# Design review: a nanobody against a plant THAP4-like β-barrel

The surface this nanobody covers is a patch of β-strands and an adjoining loop on a plant THAP4-like heme-binding beta-barrel domain-containing protein. The structures and binding effects described here are all computed rather than measured.

Target: MMMNQETPSSSSSSSSSSSVHPSVLPISFLLGTWKGEGEGGFPTINSFKYGEQLTFSHSPGKPVIAYSQKTWKLASGEPMHAESGYWRPKPDGTIEVVIAQSTGLVEVQKGAYDAEKKVVKLQSEVVGNASKVKEITRTFEIVNGELSYVVQMATKMVTLQPHLKAILKKL

Starting nanobody: QVQLQESGGGLVQPGGSLRLSCAASGDISRSYALGWYRQSPGKQRELVATINLLLGTTHVYSVKGRFTISRENAKNAWYLQMNSLKPEDTGVYYCHAYGRGGRESWGQGTQVTVSS

Predicted structure:
Amino acid sequence: MMMNQETPSSSSSSSSSSSVHPSVLPISFLLGTWKGEGEGGFPTINSFKYGEQLTFSHSPGKPVIAYSQKTWKLASGEPMHAESGYWRPKPDGTIEVVIAQSTGLVEVQKGAYDAEKKVVKLQSEVVGNASKVKEITRTFEIVNGELSYVVQMATKMVTLQPHLKAILKKL
Amino acid sequence: QVQLQESGGGLVQPGGSLRLSCAASGDISRSYALGWYRQSPGKQRELVATINLLLGTTHVYSVKGRFTISRENAKNAWYLQMNSLKPEDTGVYYCHAYGRGGRESWGQGTQVTVSS
Repeated sequence: MMMNQETPSSSSSSSSSSSVHPSVLPISFLLGTWKGEGEGGFPTINSFKYGEQLTFSHSPGKPVIAYSQKTWKLASGEPMHAESGYWRPKPDGTIEVVIAQSTGLVEVQKGAYDAEKKVVKLQSEVVGNASKVKEITRTFEIVNGELSYVVQMATKMVTLQPHLKAILKKL
Repeated sequence: QVQLQESGGGLVQPGGSLRLSCAASGDISRSYALGWYRQSPGKQRELVATINLLLGTTHVYSVKGRFTISRENAKNAWYLQMNSLKPEDTGVYYCHAYGRGGRESWGQGTQVTVSS
């Protein structure tokens, strides 16, 4: 086994062999696989905890990030929820995201990113195949090298309130 | 889709100031982004500044510290205050709005010329 001890350089040589599309580059801090724990609840739902894995991947040179997510019960490992979609950042700092949830719910999310603060904020334009859910917001942020998110939800009966939050470590 | 019209361009000396205005035909309060772009002779159109709905921040492209974008929802308008103008700021300035449904609107452009 050969160990190459060259220190990773963050120098201007951004000419690394990676061909991350210019539109993706500002949110490339999301790329990779993240795993950790979340907790959820709602005024009408008792609190609960879960394990979670998020994966953000891209094909070199494409202006899109593929997104997948799964959760499980902490004690048993039993699958709970999954979703997938595509994140399409734009050079002007806006971003579009589409998400399909394993429950059949679909989201068209619109928002903005801040590459320096490593934050993405999303607000649903469309929530489809939903009998009760009216609005979903999502905020993703890198804090001390960890991925933190908060999901808020509104229903017919409850105005926008926190629903899920998680802290995930990069694998 | 709203219609956009720029105004406030003109000829100015280096170091001078101009204020561009973009008037919209309809409500801009829920636009995801309001922006200014410019196109210099022989170059592609480039982003100058934006206002984003969710972050409440201005993305000032390539003109940091000299240009300031602002908006007045009550007038369906937004502005670009350009200070310390340089000859390389010469070009046609376009306002742009990115709205619901992914709709984009562009103005017709206003000429800004910075020369001695």

Numbering is sequential along each chain, with no antibody scheme. Every substitution is in the binder, and each design is compared with the baseline, the best design so far.

## Asn52→Met

Asn52, in CDR2, rests against target Ala112. Methionine here is predicted to improve target engagement and enters the baseline. It keeps that contact and also reaches target Gly93, suggesting that a nonpolar chain suits the surface these small residues leave open.

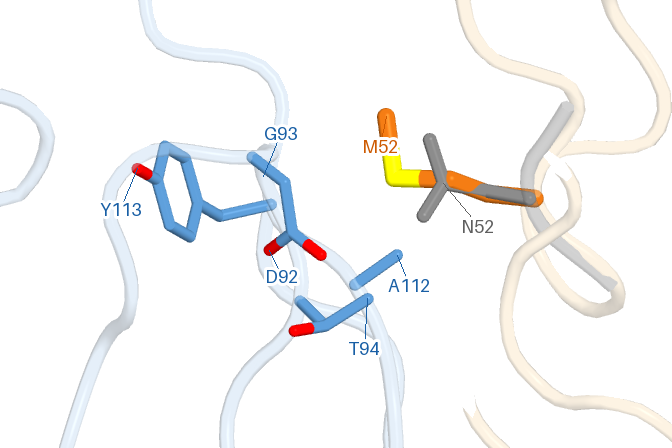
Asn52→Met near target Gly93 and Ala112, with the old side chain gray, the new one orange and target residues blue. Only one of the repeated predictions is pictured each time, with dashes for its possible hydrogen bonds; the discussion ignores those that don't recur across predictions.

## Met52→Leu and Glu104→Arg

Met52 covers target Gly93 and Ala112, while CDR3's Glu104 forms a salt bridge with target Lys90. With both substitutions installed, the nanobody is a superior predicted binder, and both carry forward. Leu52 keeps methionine's contacts, while Arg104 pairs with target Asp92 and hydrogen-bonds to Thr94. Either substitution could supply the gain.

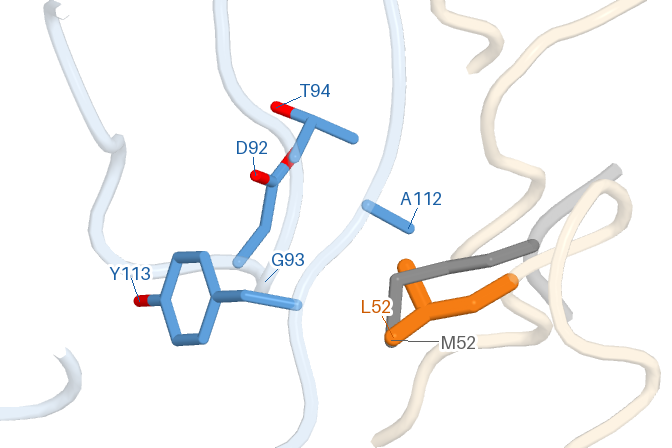
Met52→Leu beside target Gly93, Thr94 and Ala112.

## Leu55→Pro and Gly102→Ser

CDR2's Leu55 lies against target Ala112, Tyr113, Asp114 and Lys121; CDR3's Gly102 skims the surface. The pair is computed to destabilize binding and is dropped. Ser102 hydrogen-bonds to target Glu96, but Pro55 makes little contact, and binder Leu52 and Leu54 lose packing too. The lost packing probably outweighs the new bond.

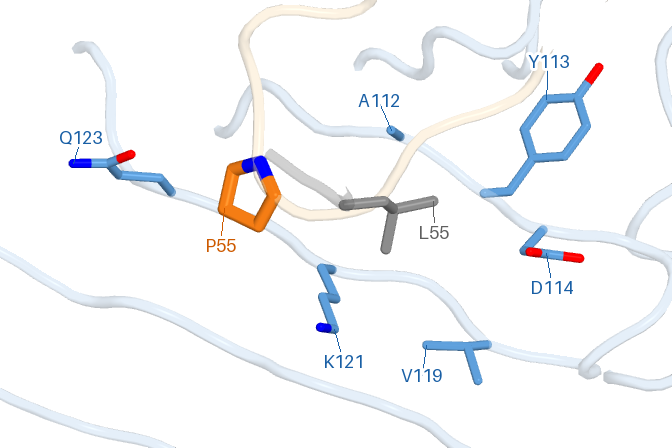
Leu55→Pro among target Ala112, Tyr113, Asp114 and Lys121.

## Leu54→Gly and Gly101→Asn

CDR2's Leu54 contacts target Gly111, Lys121, Leu122 and Gln123, and the backbone of CDR3's Gly101 hydrogen-bonds to target Glu125. Predicted engagement falls far below the baseline. Gly54 offers only a backbone hydrogen bond to target Lys121, and Glu125 loses its bonds to binder positions 101 and 32. Both sites plausibly contribute.

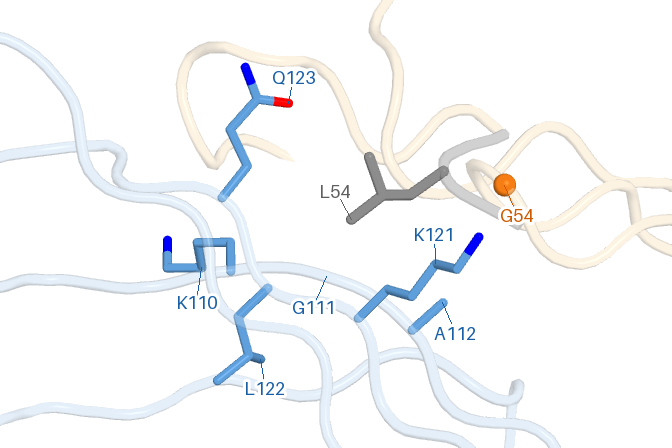
Leu54→Gly near target Gly111, Lys121, Leu122 and Gln123.

## Leu55→Tyr

Leu55 occupies the patch around target Ala112 and Lys121. With tyrosine as the only change, the design is expected to be a far inferior binder. Tyr55 meets target Gln123 and Thr137 instead, and binder Leu54 loses target Leu122. The ring apparently cannot reproduce leucine's fit.

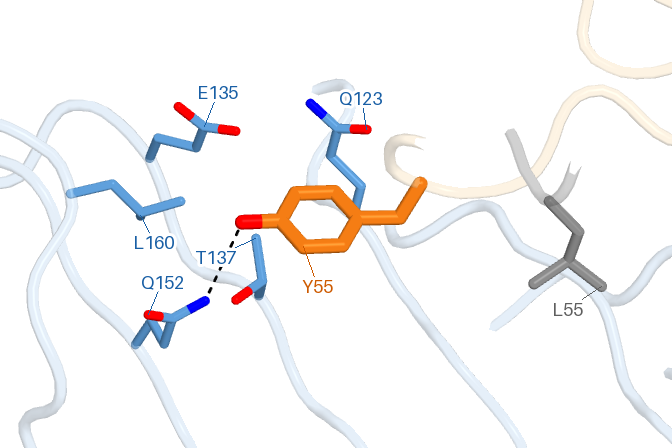
Leu55→Tyr near target Gln123 and Thr137, with the old binder laid onto the new pose.

## Leu52→Ile and Gly102→Asn

Leu52 touches target Gly93 and Ala112, while Gly102 makes only glancing contact. The computed verdict is destabilizing, so the baseline stands. Ile52 adds target Thr94 and Asn102 stays peripheral, but binder Leu54 and Leu55 change partners. Isoleucine's branch near the backbone may disturb CDR2, though its effect is not isolated.

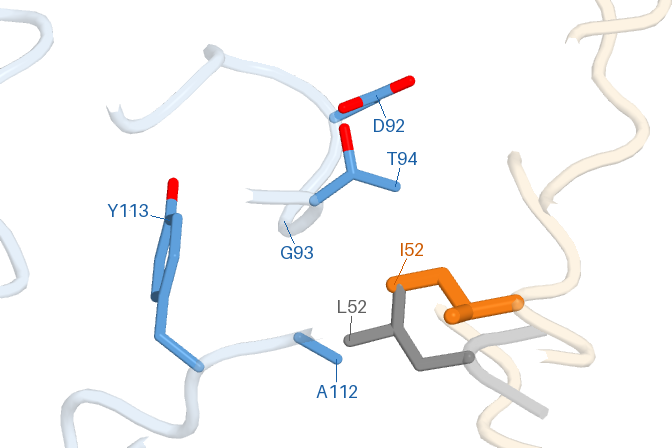
Leu52→Ile beside target Gly93, Thr94 and Ala112.

## Gly56→Asp and Gly102→Asp

CDR2's Gly56 has no persistent partner, and Gly102 grazes target Glu96, Lys110 and Glu125. Predicted engagement improves, and both aspartates join the baseline. The contacts do not explain why: neither engages the target firmly, and binder Arg104 even loses its salt bridge to target Asp92.

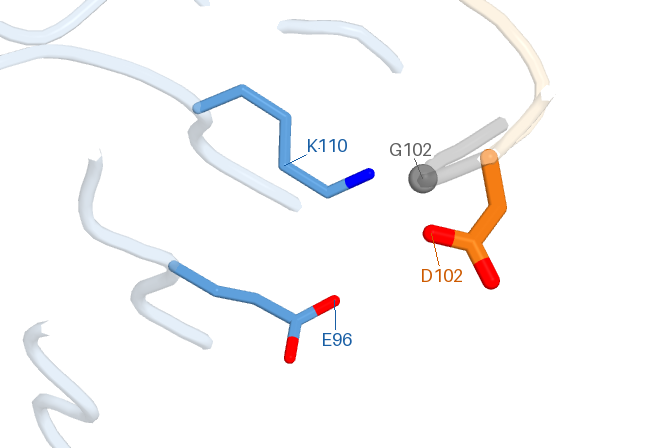
Gly102→Asp near target Glu96 and Lys110.

## Thr50→Ile and Leu55→Ser

CDR2's Thr50 brushes target Asp92, and Leu55 now contacts target Ala112, Tyr113, Val119 and Lys121. With these substitutions, the design is an inferior predicted binder. Ile50 settles against Asp92, but Ser55 scarcely reaches the target, and binder Leu54 loses target Lys121 and Leu122. Serine is probably too small and polar to replace leucine.

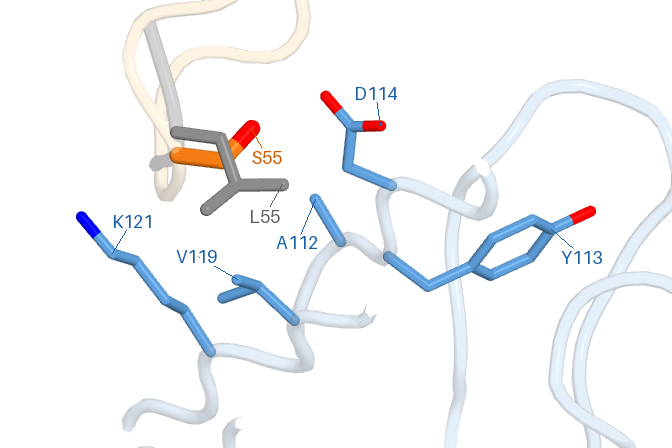
Leu55→Ser among target Ala112, Tyr113, Val119 and Lys121.

## Ala33→Leu and Tyr98→Glu

Target Thr94 is lightly touched by CDR1's Ala33 and more firmly by CDR3's Tyr98. The pair is modelled as strongly destabilizing for binding. Leu33 contacts target Asp92 and Thr94. Glu98 forms a salt bridge with target Lys90 but sits near Asp92, while binder Arg104 approaches Lys90. Like-charge repulsion and lost aromatic packing may outweigh the gains.

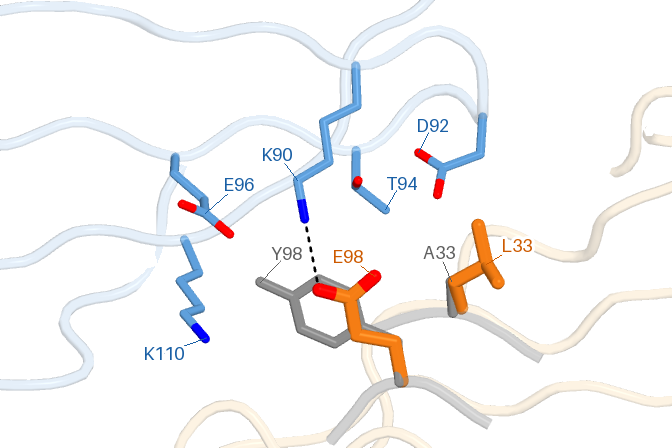
Tyr98→Glu and Ala33→Leu near target Lys90, Asp92 and Thr94.

## Tyr98→Phe and Arg100→Val

Tyr98 leans on target Thr94, and CDR3's Arg100 on target Glu125. Predicted engagement drops sharply. Phe98 keeps Thr94 and adds target Asp92, but Val100 holds no lasting contact, and binder Tyr32 and Gly101 lose their hydrogen bonds to Glu125. That disruption is a likely cause, although the missing tyrosine hydroxyl could also matter.

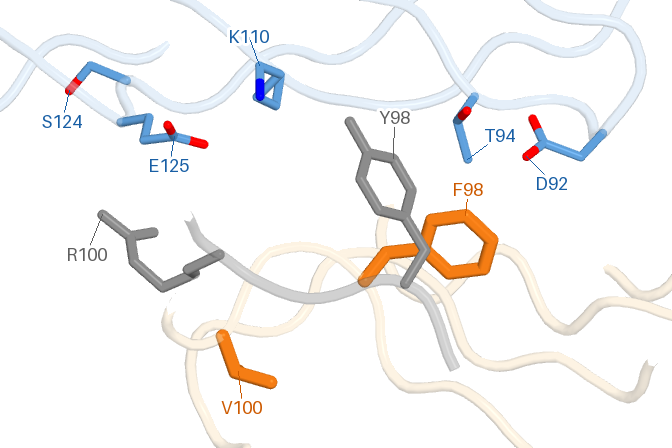
Tyr98→Phe and Arg100→Val near target Asp92, Thr94 and Glu125.

## Leu53→Pro and Leu55→Phe

CDR2's Leu53 has no regular partner, whereas Leu55 spans target Ala112, Tyr113, Val119 and Lys121. With both replaced, the nanobody is predicted to be a far poorer binder. No reliable bound arrangement emerges, so there are no contacts to interpret. Proline might distort the loop, or phenylalanine might crowd the site.

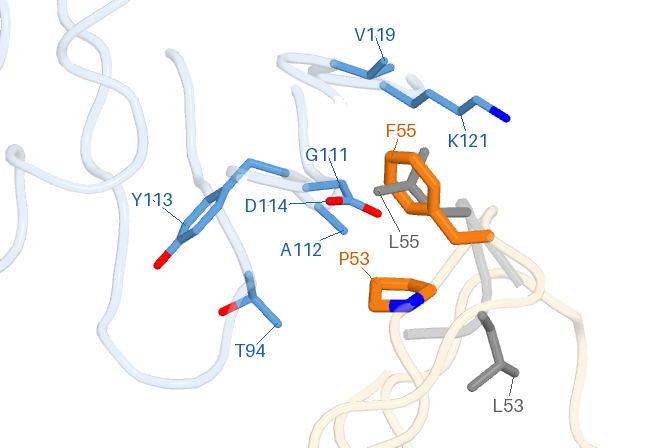
Leu55→Phe and Leu53→Pro with target Ala112, Val119 and Lys121.

## Leu54→Phe

Leu54 sits against target Gly111, Lys121, Leu122 and Gln123. This single substitution is computed to be strongly destabilizing for binding. Phe54 trades Lys121 for target Lys110, which also gains a hydrogen bond from binder Tyr98. Hydrophobicity alone seems insufficient here, and leucine's shape probably matters.

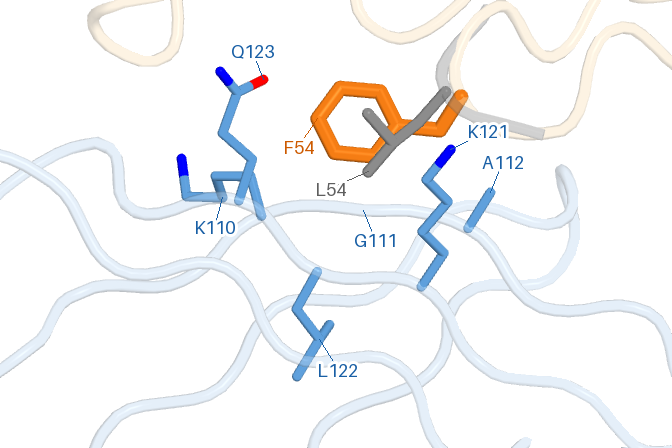
Leu54→Phe among target Lys110, Gly111, Lys121 and Gln123.

## Tyr32→Phe and Leu52→Ala

CDR1's Tyr32 contacts target Lys110 and hydrogen-bonds to Glu125; Leu52 covers target Gly93 and Ala112. Predicted engagement is reduced. Phe32 touches both of tyrosine's partners but cannot form the bond, and Ala52 no longer reaches Ala112. Either loss could account for the result, despite new contacts from binder Thr50 and Thr57.

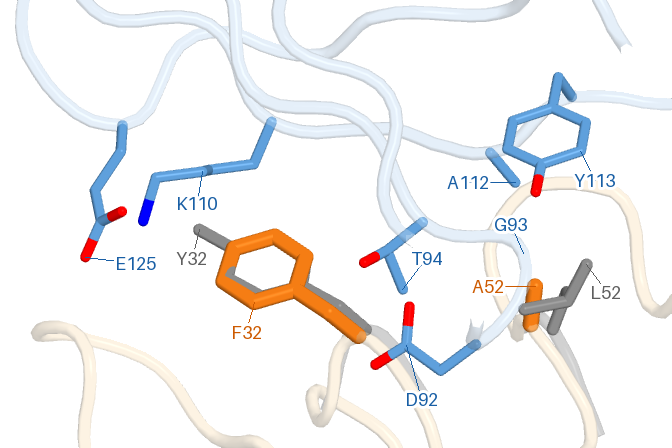
Leu52→Ala and Tyr32→Phe near target Gly93, Lys110, Ala112 and Glu125.

## Leu54→Trp and Leu55→Gln

These leucines together cover the strands around target Gly111, Ala112 and Lys121. With tryptophan and glutamine installed, expected binding is far weaker. The nanobody's placement is too uncertain to assign contacts, though excess bulk at 54 and polarity at 55 are plausible causes.

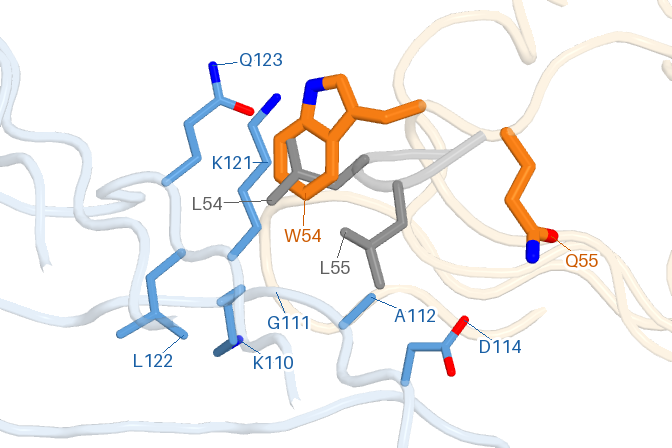
Leu54→Trp and Leu55→Gln near target Gly111, Ala112 and Lys121, with the variant laid onto the earlier design's pose.

## Ala33→Ser and Leu52→Asn

Ala33 grazes target Thr94, and Leu52, here returned to its starting residue, contacts target Gly93 and Ala112. The modelled verdict is strongly destabilizing. Ser33 stays marginal, while Asn52 keeps Ala112 and hydrogen-bonds to the backbone of target Gly93 and Tyr113. The nanobody shifts, taking framework Leu47 off target Asp92 and binder Leu54 off target Leu122 and Gln123. The new bonds apparently fail to repay that packing.

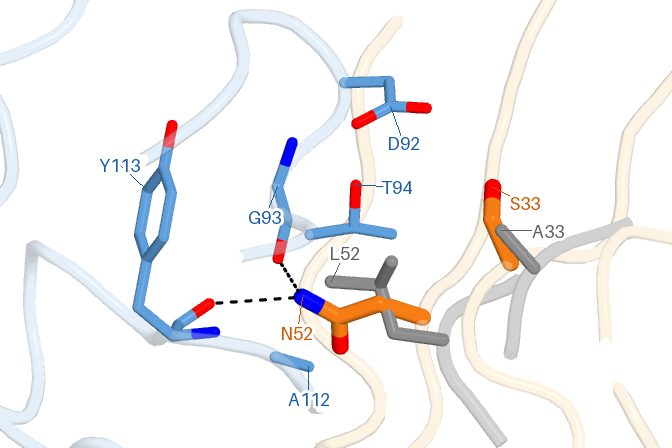
Leu52→Asn and Ala33→Ser near target Gly93, Thr94 and Tyr113.

## Arg100→Leu and Gly101→Ala

Both residues engage target Glu125, Arg100 through packing and Gly101 through a backbone hydrogen bond. Predicted engagement falls below the baseline. Both interactions survive, and binder Arg104 regains its salt bridge to target Asp92, so the contacts leave the decline unexplained. Losing a positive charge near Glu125 may contribute.

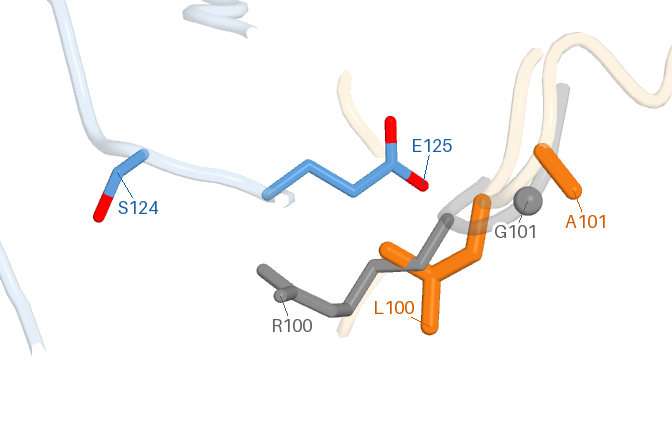
Arg100→Leu and Gly101→Ala beside target Ser124 and Glu125.

## What this target wants

The best design carries Asn52→Leu, Gly56→Asp, Gly102→Asp and Glu104→Arg. It is predicted to bind far better than the starting nanobody, with a confidently modelled interface.

Final nanobody: QVQLQESGGGLVQPGGSLRLSCAASGDISRSYALGWYRQSPGKQRELVATILLLLDTTHVYSVKGRFTISRENAKNAWYLQMNSLKPEDTGVYYCHAYGRGDRRSWGQGTQVTVSS

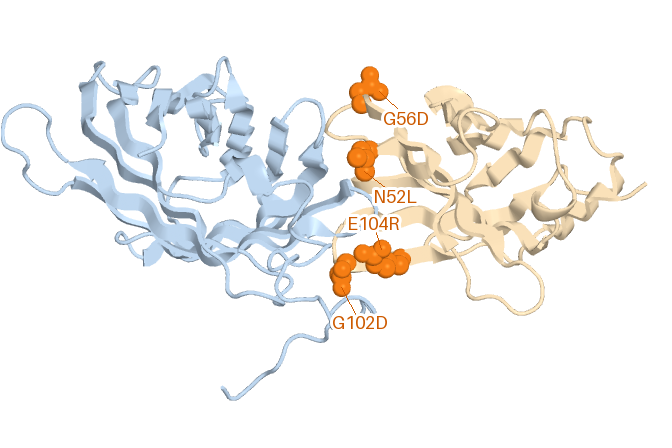
The final complex, with the target pale blue, the binder pale orange and side chains that differ from the start as orange spheres.

The predictions favor medium-sized aliphatic side chains in CDR2: Leu52 over target Gly93 and Ala112, Leu54 over target Gly111 and Lys121 through Gln123, and Leu55 over target Ala112, Tyr113, Val119 and Lys121. Methionine also serves at 52. Phenylalanine at 54 and tyrosine at 55 each carry a large predicted cost alone. Small, polar or proline replacements in this leucine pair also fare worse, though always alongside another substitution.

Around this core, the predictions favor keeping target Glu125 engaged by the binder's Tyr32 hydroxyl, Arg100 side chain and Gly101 backbone, with binder Tyr98 against target Thr94 and binder Leu47 against target Asp92. The binder's Asp56, Asp102 and Arg104 come from favorable pairs, but their individual value is unresolved. The computed results argue against crowding like charges near target Lys90 and Asp92, and against accepting new hydrogen bonds at the expense of CDR2 packing.